# Nanobody mutants against multiphosphoryl transfer protein

The target is the multiphosphoryl transfer protein of Endozoicomonas, possibly just one domain of it.

Target sequence: MLKLEKRQIFLQQEAESKQEALQLAGKKMLETGLVSADYLPGIHARESLASTFLDNGIAIPHGMPELRRAIKKTGVVVVQFPEGVEWGVNQLVFLAFGIAAQCHEHLRILGGLTRVLDNRPLCHYLARTREPEIIVDALEGKPLPGLGSLGEWQKAYLNQSQRETCERGWVSRACTKSNELTREYLIHNINGLHARCGSAFIAALTHYDARVYVRNVSKNGEYVNGRSLVKLLGLELVCGETLGIRLSGLHAFDALKRLDQLFQKSFF

Starting nanobody binder, numbered sequentially rather than by an antibody scheme: QVQLVESGGGLVQPGRSLRLSCAASGYTISYAQMAWYRQAPGKQRELVASILPFGITRYADSVKGRFTISRDNGKNTVYLQMNSLKPEDTAVYYCNVRFQDYWGQGTQVTVSS

All structures and outcomes here come from computation, not from measurement.

## The CDR2 loop

Will L52M let the binder engage the target more strongly?

Prediction: Yes, more strongly than the starting design. Binder residue 52 rests against target L54 as either leucine or methionine, so the contacts do not explain the gain. The longer, more flexible methionine may simply fit the surface better. This mutant becomes the incumbent, the best design so far and the one that receives the next mutation.

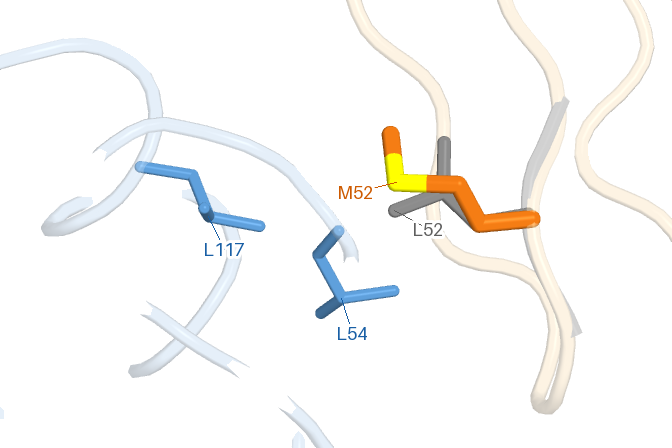
L52M near target L54 and L117, with the old binder laid onto the new pose, the old side chain in gray, the new one in orange and target residues in blue. These views use one predicted model apiece and draw its polar contacts as dashes; the discussion ignores those that don't recur across predictions.

For binding to the target, is I56L an upgrade or a downgrade?

Prediction: Neither; a sideways move. Leucine lies against target L110 just as isoleucine does, and the two similar hydrophobic side chains seem interchangeable here. A salt bridge from binder K64 to target D118 disappears at no evident cost. The incumbent keeps I56.

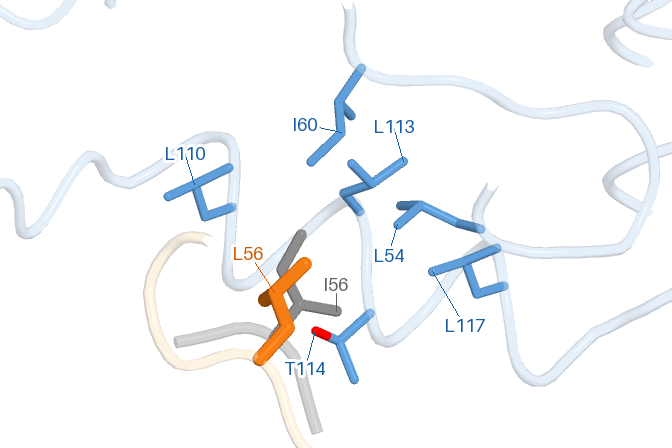
I56L beside target L54, I60, L110 and L117.

Would P53D hurt the binder's grip on the target?

Prediction: No, it would improve it. The proline leans on target I60 and H62. Aspartate stays against H62, hydrogen-bonds to it and forms a salt bridge with target R46. These polar links, which proline's side chain cannot make, probably account for the gain. Nearby, binder M52 picks up target T52, binder F54 trades target I60 for A101, and binder R58 loses its hydrogen bond to the target's L117 backbone. P53D joins L52M in the incumbent.

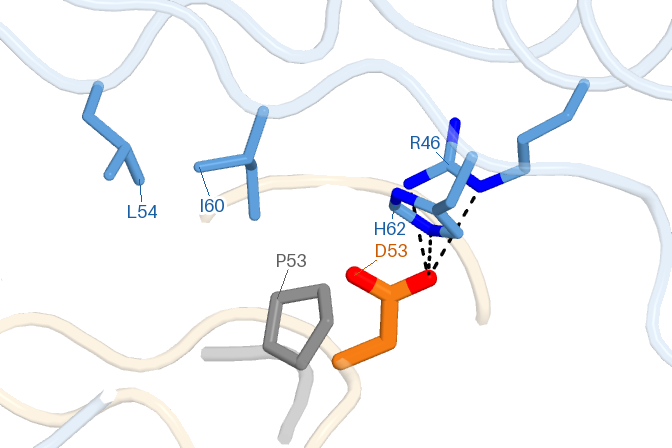
P53D with target R46, L54, I60 and H62.

## CDR3 and the target loop around D55

Real talk, is F99Y bad news for binding?

Prediction: Yes, binding suffers. The binder's phenylalanine sits against target F53 and L54. Tyrosine keeps F53 and adds a hydrogen bond to target D55, but loses L54. The new bond apparently does not repay the lost hydrophobic contact and the cost of drawing a hydroxyl out of water. F99 stays.

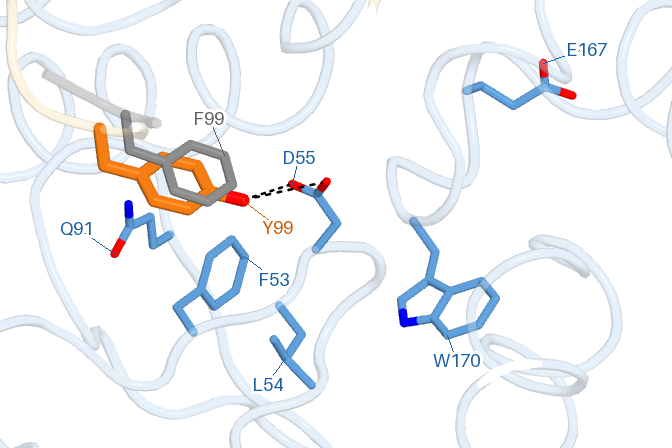
F99Y near target F53, L54, D55 and Q91.

Will R98Y give the binder a stronger hold on the target?

Prediction: No, a weaker one. Binder R98 forms a salt bridge with target D55 and a hydrogen bond to the backbone of target L54. The uncharged tyrosine only grazes those residues. Binder F54 regains target I60, but that seems a poor exchange for the charge pair. The incumbent is unchanged.

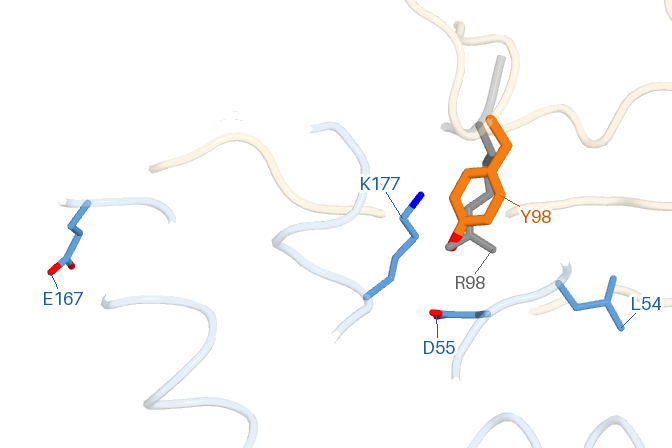
R98Y near target L54, D55, E167 and K177.

## CDR2 and the target's hydrophobic surface

Is the I56R mutant an upgrade or a downgrade for binding?

Prediction: A large downgrade. Binder I56 lies on target L110, while the arginine mutant has no reliably modelled pose, so its contacts cannot be read. A long, charged side chain is plausibly a poor match for this greasy surface. I56 remains.

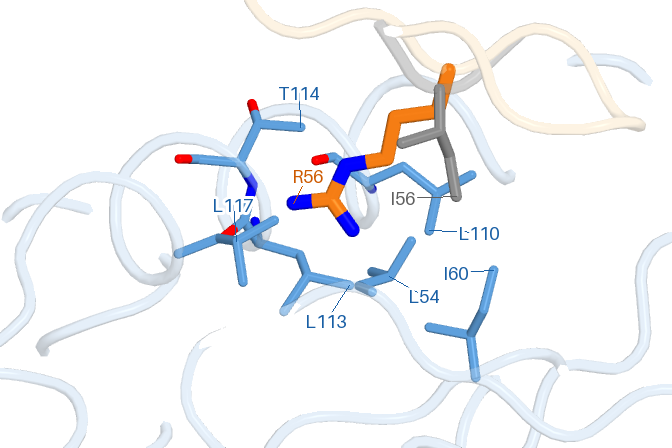
I56R, with the mutant laid onto the earlier design's pose, near target L54, I60, L110 and L117.

Would F54Y loosen the binder's grip?

Prediction: Yes, it would weaken binding. Binder F54 nestles among target H62, I99, A101, H106 and L110. Tyrosine keeps the two histidines but none of the nonpolar partners. Its hydroxyl may be too polar or take up too much room for the ring to sit as before. The mutation is not kept.

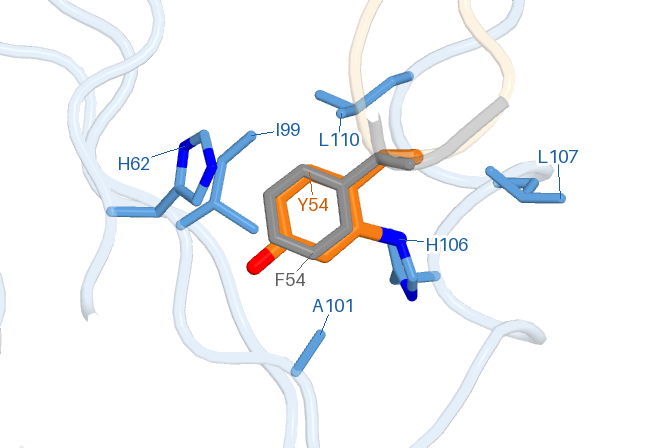
F54Y among target H62, I99, A101, H106 and L110.

Is M52F bad news for binding?

Prediction: No, good news: binding rises. Phenylalanine meets the same target residues as methionine, T52, L54 and I60, and its broad, rigid ring may cover them more fully. Its neighbours also gain contacts, binder F54 with target I60 and binder I56 with target L54, although binder Y31 slips off target P65. The incumbent now carries F52 and D53.

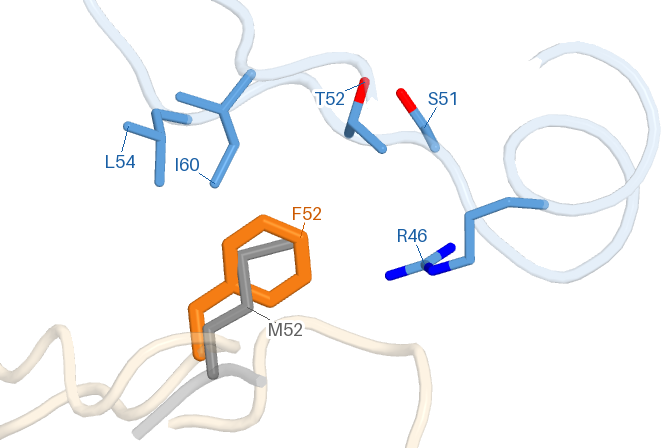
M52F against target T52, L54 and I60.

## CDR3 and CDR1, on either side of CDR2

Will F99V let the binder engage the target more strongly?

Prediction: No, far less strongly. In the incumbent, binder F99 spans target F53, L54 and D55. Valine touches only target S51, and the whole pose shifts: binder I56 leaves target L54, while binder Y31 returns to target P65. Valine is hydrophobic but probably too short to stand in for the ring. F99 is retained.

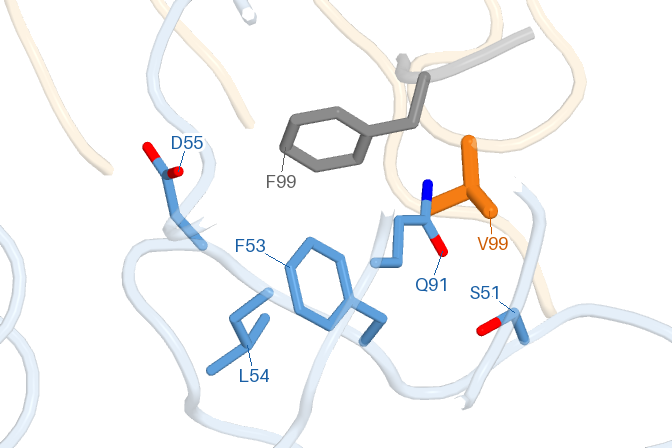
F99V near target S51, F53, L54 and D55.

For binding, is Y31D an upgrade or a downgrade?

Prediction: A steep downgrade. Binder Y31 lies along target R46 and L49, and its backbone hydrogen-bonds to R46. Aspartate keeps both links to R46 and even adds a salt bridge, but loses L49. The ring's nonpolar surface seems to be worth much more than another charge pair with an arginine that binder D53 already engages. Y31 stays.

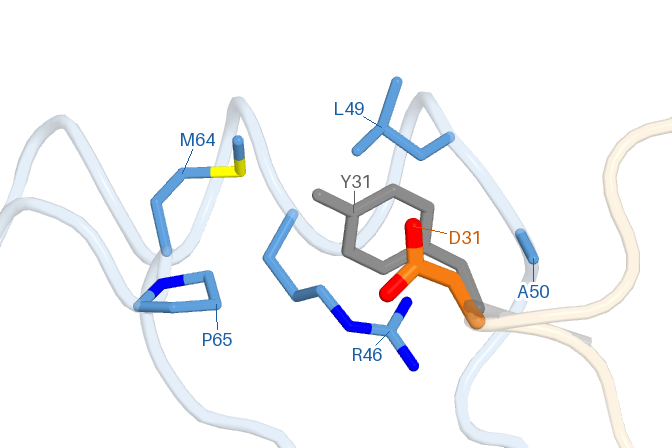
Y31D beside target R46, L49 and P65.

## Charge and size along CDR2

Would D53E hurt the binder's grip?

Prediction: No, binding should hold steady. Glutamate reproduces the salt bridge with target R46 and both the hydrogen bond and the packing with target H62. Binder Y31 also picks up target P65. The carboxylate appears to matter more than the length of the chain carrying it. The incumbent keeps D53.

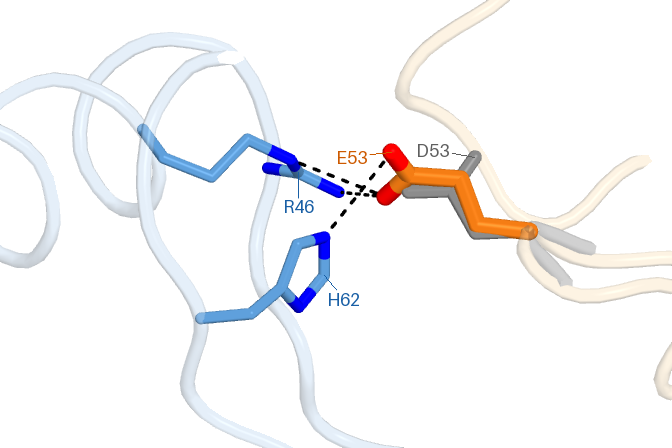
D53E with target R46 and H62.

Real talk, does I56Y spell trouble for binding?

Prediction: Yes, binding suffers badly. Tyrosine keeps isoleucine's contacts with target L54 and L110 and reaches L117 as well. Elsewhere, binder Y31 gains target P65 and binder F54 gains target H106. However, binder Q33 loses its hydrogen bond to the target's L54 backbone, binder D53 no longer packs against target H62, and binder F54 leaves target I99. The bulky ring may be nudging the rest of the interface out of place. The mutation is dropped.

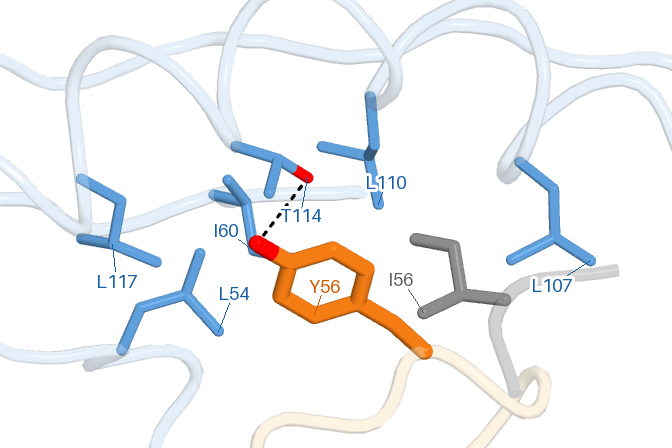
I56Y near target L54, L110 and L117.

Will F52D make the binder engage the target more strongly?

Prediction: No, much less strongly. Binder F52 covers target T52, L54 and I60, and with aspartate there the placement of the binder becomes uncertain. Losing the ring and setting a charge against a largely nonpolar patch is the likely cause. The same residue that helps at binder position 53 has no such role one step away. F52 stays.

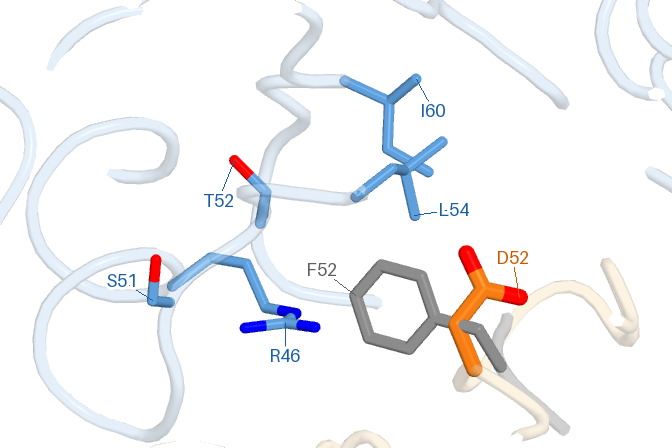
F52D near target T52, L54 and I60.

With F52 now in the binder, is I56R an upgrade or a downgrade?

Prediction: A large downgrade again. Binder I56 now touches target L54 as well as L110, and arginine once more leaves no trustworthy pose. Seeing this with either methionine or phenylalanine at binder position 52 suggests that the mismatch is local to position 56. The incumbent stands.

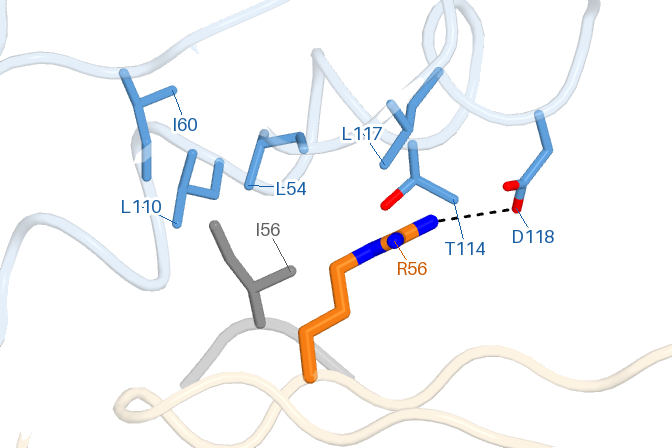
I56R near target L54, L110, L117 and D118.

Would F54N cost the binder its grip?

Prediction: Yes, it would weaken binding greatly. Binder F54 sits among target I60, H62, I99, A101 and L110. The asparagine mutant cannot be placed with any certainty. A small polar amide would presumably leave this mostly hydrophobic pocket underfilled. F54 is retained.

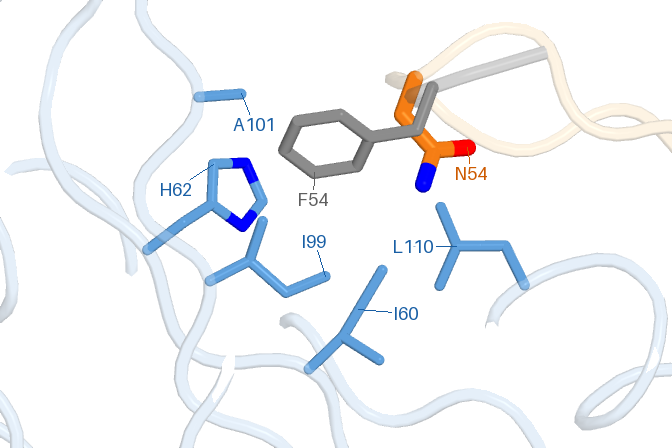
F54N, with the mutant laid onto the earlier design's pose, among target I60, H62, I99, A101 and L110.

## The aromatic residues of CDR1 and CDR2

Is Y31F bad news for binding?

Prediction: No, it's neutral news. Phenylalanine preserves the backbone hydrogen bond to target R46, lies along target R46 and L49, and adds target P65. Taken with Y31D, this suggests that the ring does the work and the hydroxyl is dispensable. The incumbent keeps Y31.

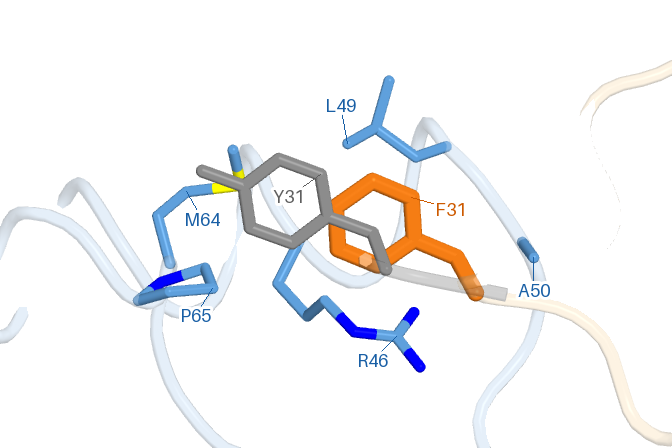
Y31F beside target R46, L49 and P65.

Will F54M let the binder engage the target more strongly?

Prediction: No, about as strongly. Methionine keeps target H62 and I99 but gives up I60, A101 and L110. In return it rests on target H106 and hydrogen-bonds to it through the backbone. Binder Y31 gains target P65, and binder D53 stops packing against target H62. Given the results for tyrosine and asparagine, this pocket seems to need a sizeable nonpolar side chain, though not necessarily a ring. F54 stays.

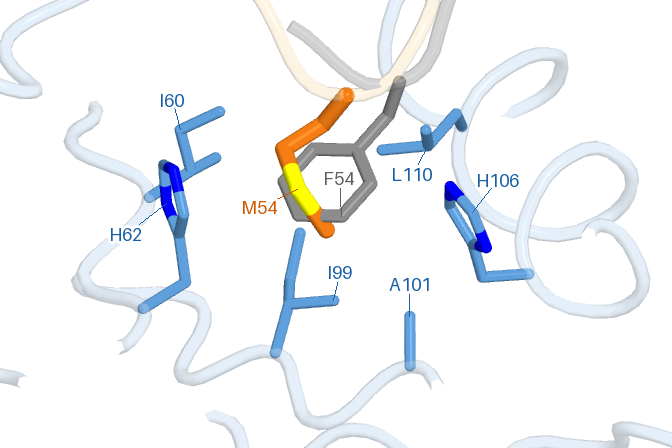
F54M among target H62, I99, H106 and L110.

## What the target wants from a binder

The best design is L52F/P53D, with position 52 reached by way of methionine. It is predicted to bind far better than the starting design, and its interface is modelled with confidence.

Its sequence: QVQLVESGGGLVQPGRSLRLSCAASGYTISYAQMAWYRQAPGKQRELVASIFDFGITRYADSVKGRFTISRDNGKNTVYLQMNSLKPEDTAVYYCNVRFQDYWGQGTQVTVSS

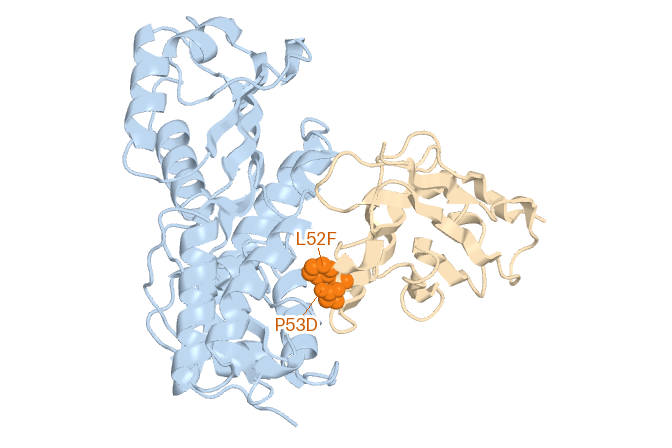
The whole final complex, with the target in pale blue, the binder in pale orange and the side chains changed by L52F/P53D as orange spheres.

The predictions favor a largely hydrophobic CDR2 with one well-placed acid. Binder position 52 does best with phenylalanine over target T52, L54 and I60. Position 53 suits aspartate or glutamate, paired with target R46 and H62. Position 54 takes phenylalanine or methionine against target H62 and I99, and position 56 takes isoleucine or leucine against target L110.

Outside CDR2, they favor an aromatic ring at binder position 31 along target R46 and L49, phenylalanine at 99 against target F53 and L54, and arginine at 98 facing target D55. Binder Q33 hydrogen-bonds to the backbone of target F53 and L54, and binder R58 forms salt bridges with target D55 and D118, but neither is mutated here, so their importance is untested.

The predictions argue against charged or small polar residues at the hydrophobic positions (Y31D, F52D, F54N, I56R), against tyrosine at 54, 56, 98 or 99, and against shrinking F99 to valine. In these models, a new salt bridge or hydrogen bond does not pay when it comes at the expense of a ring's nonpolar contacts.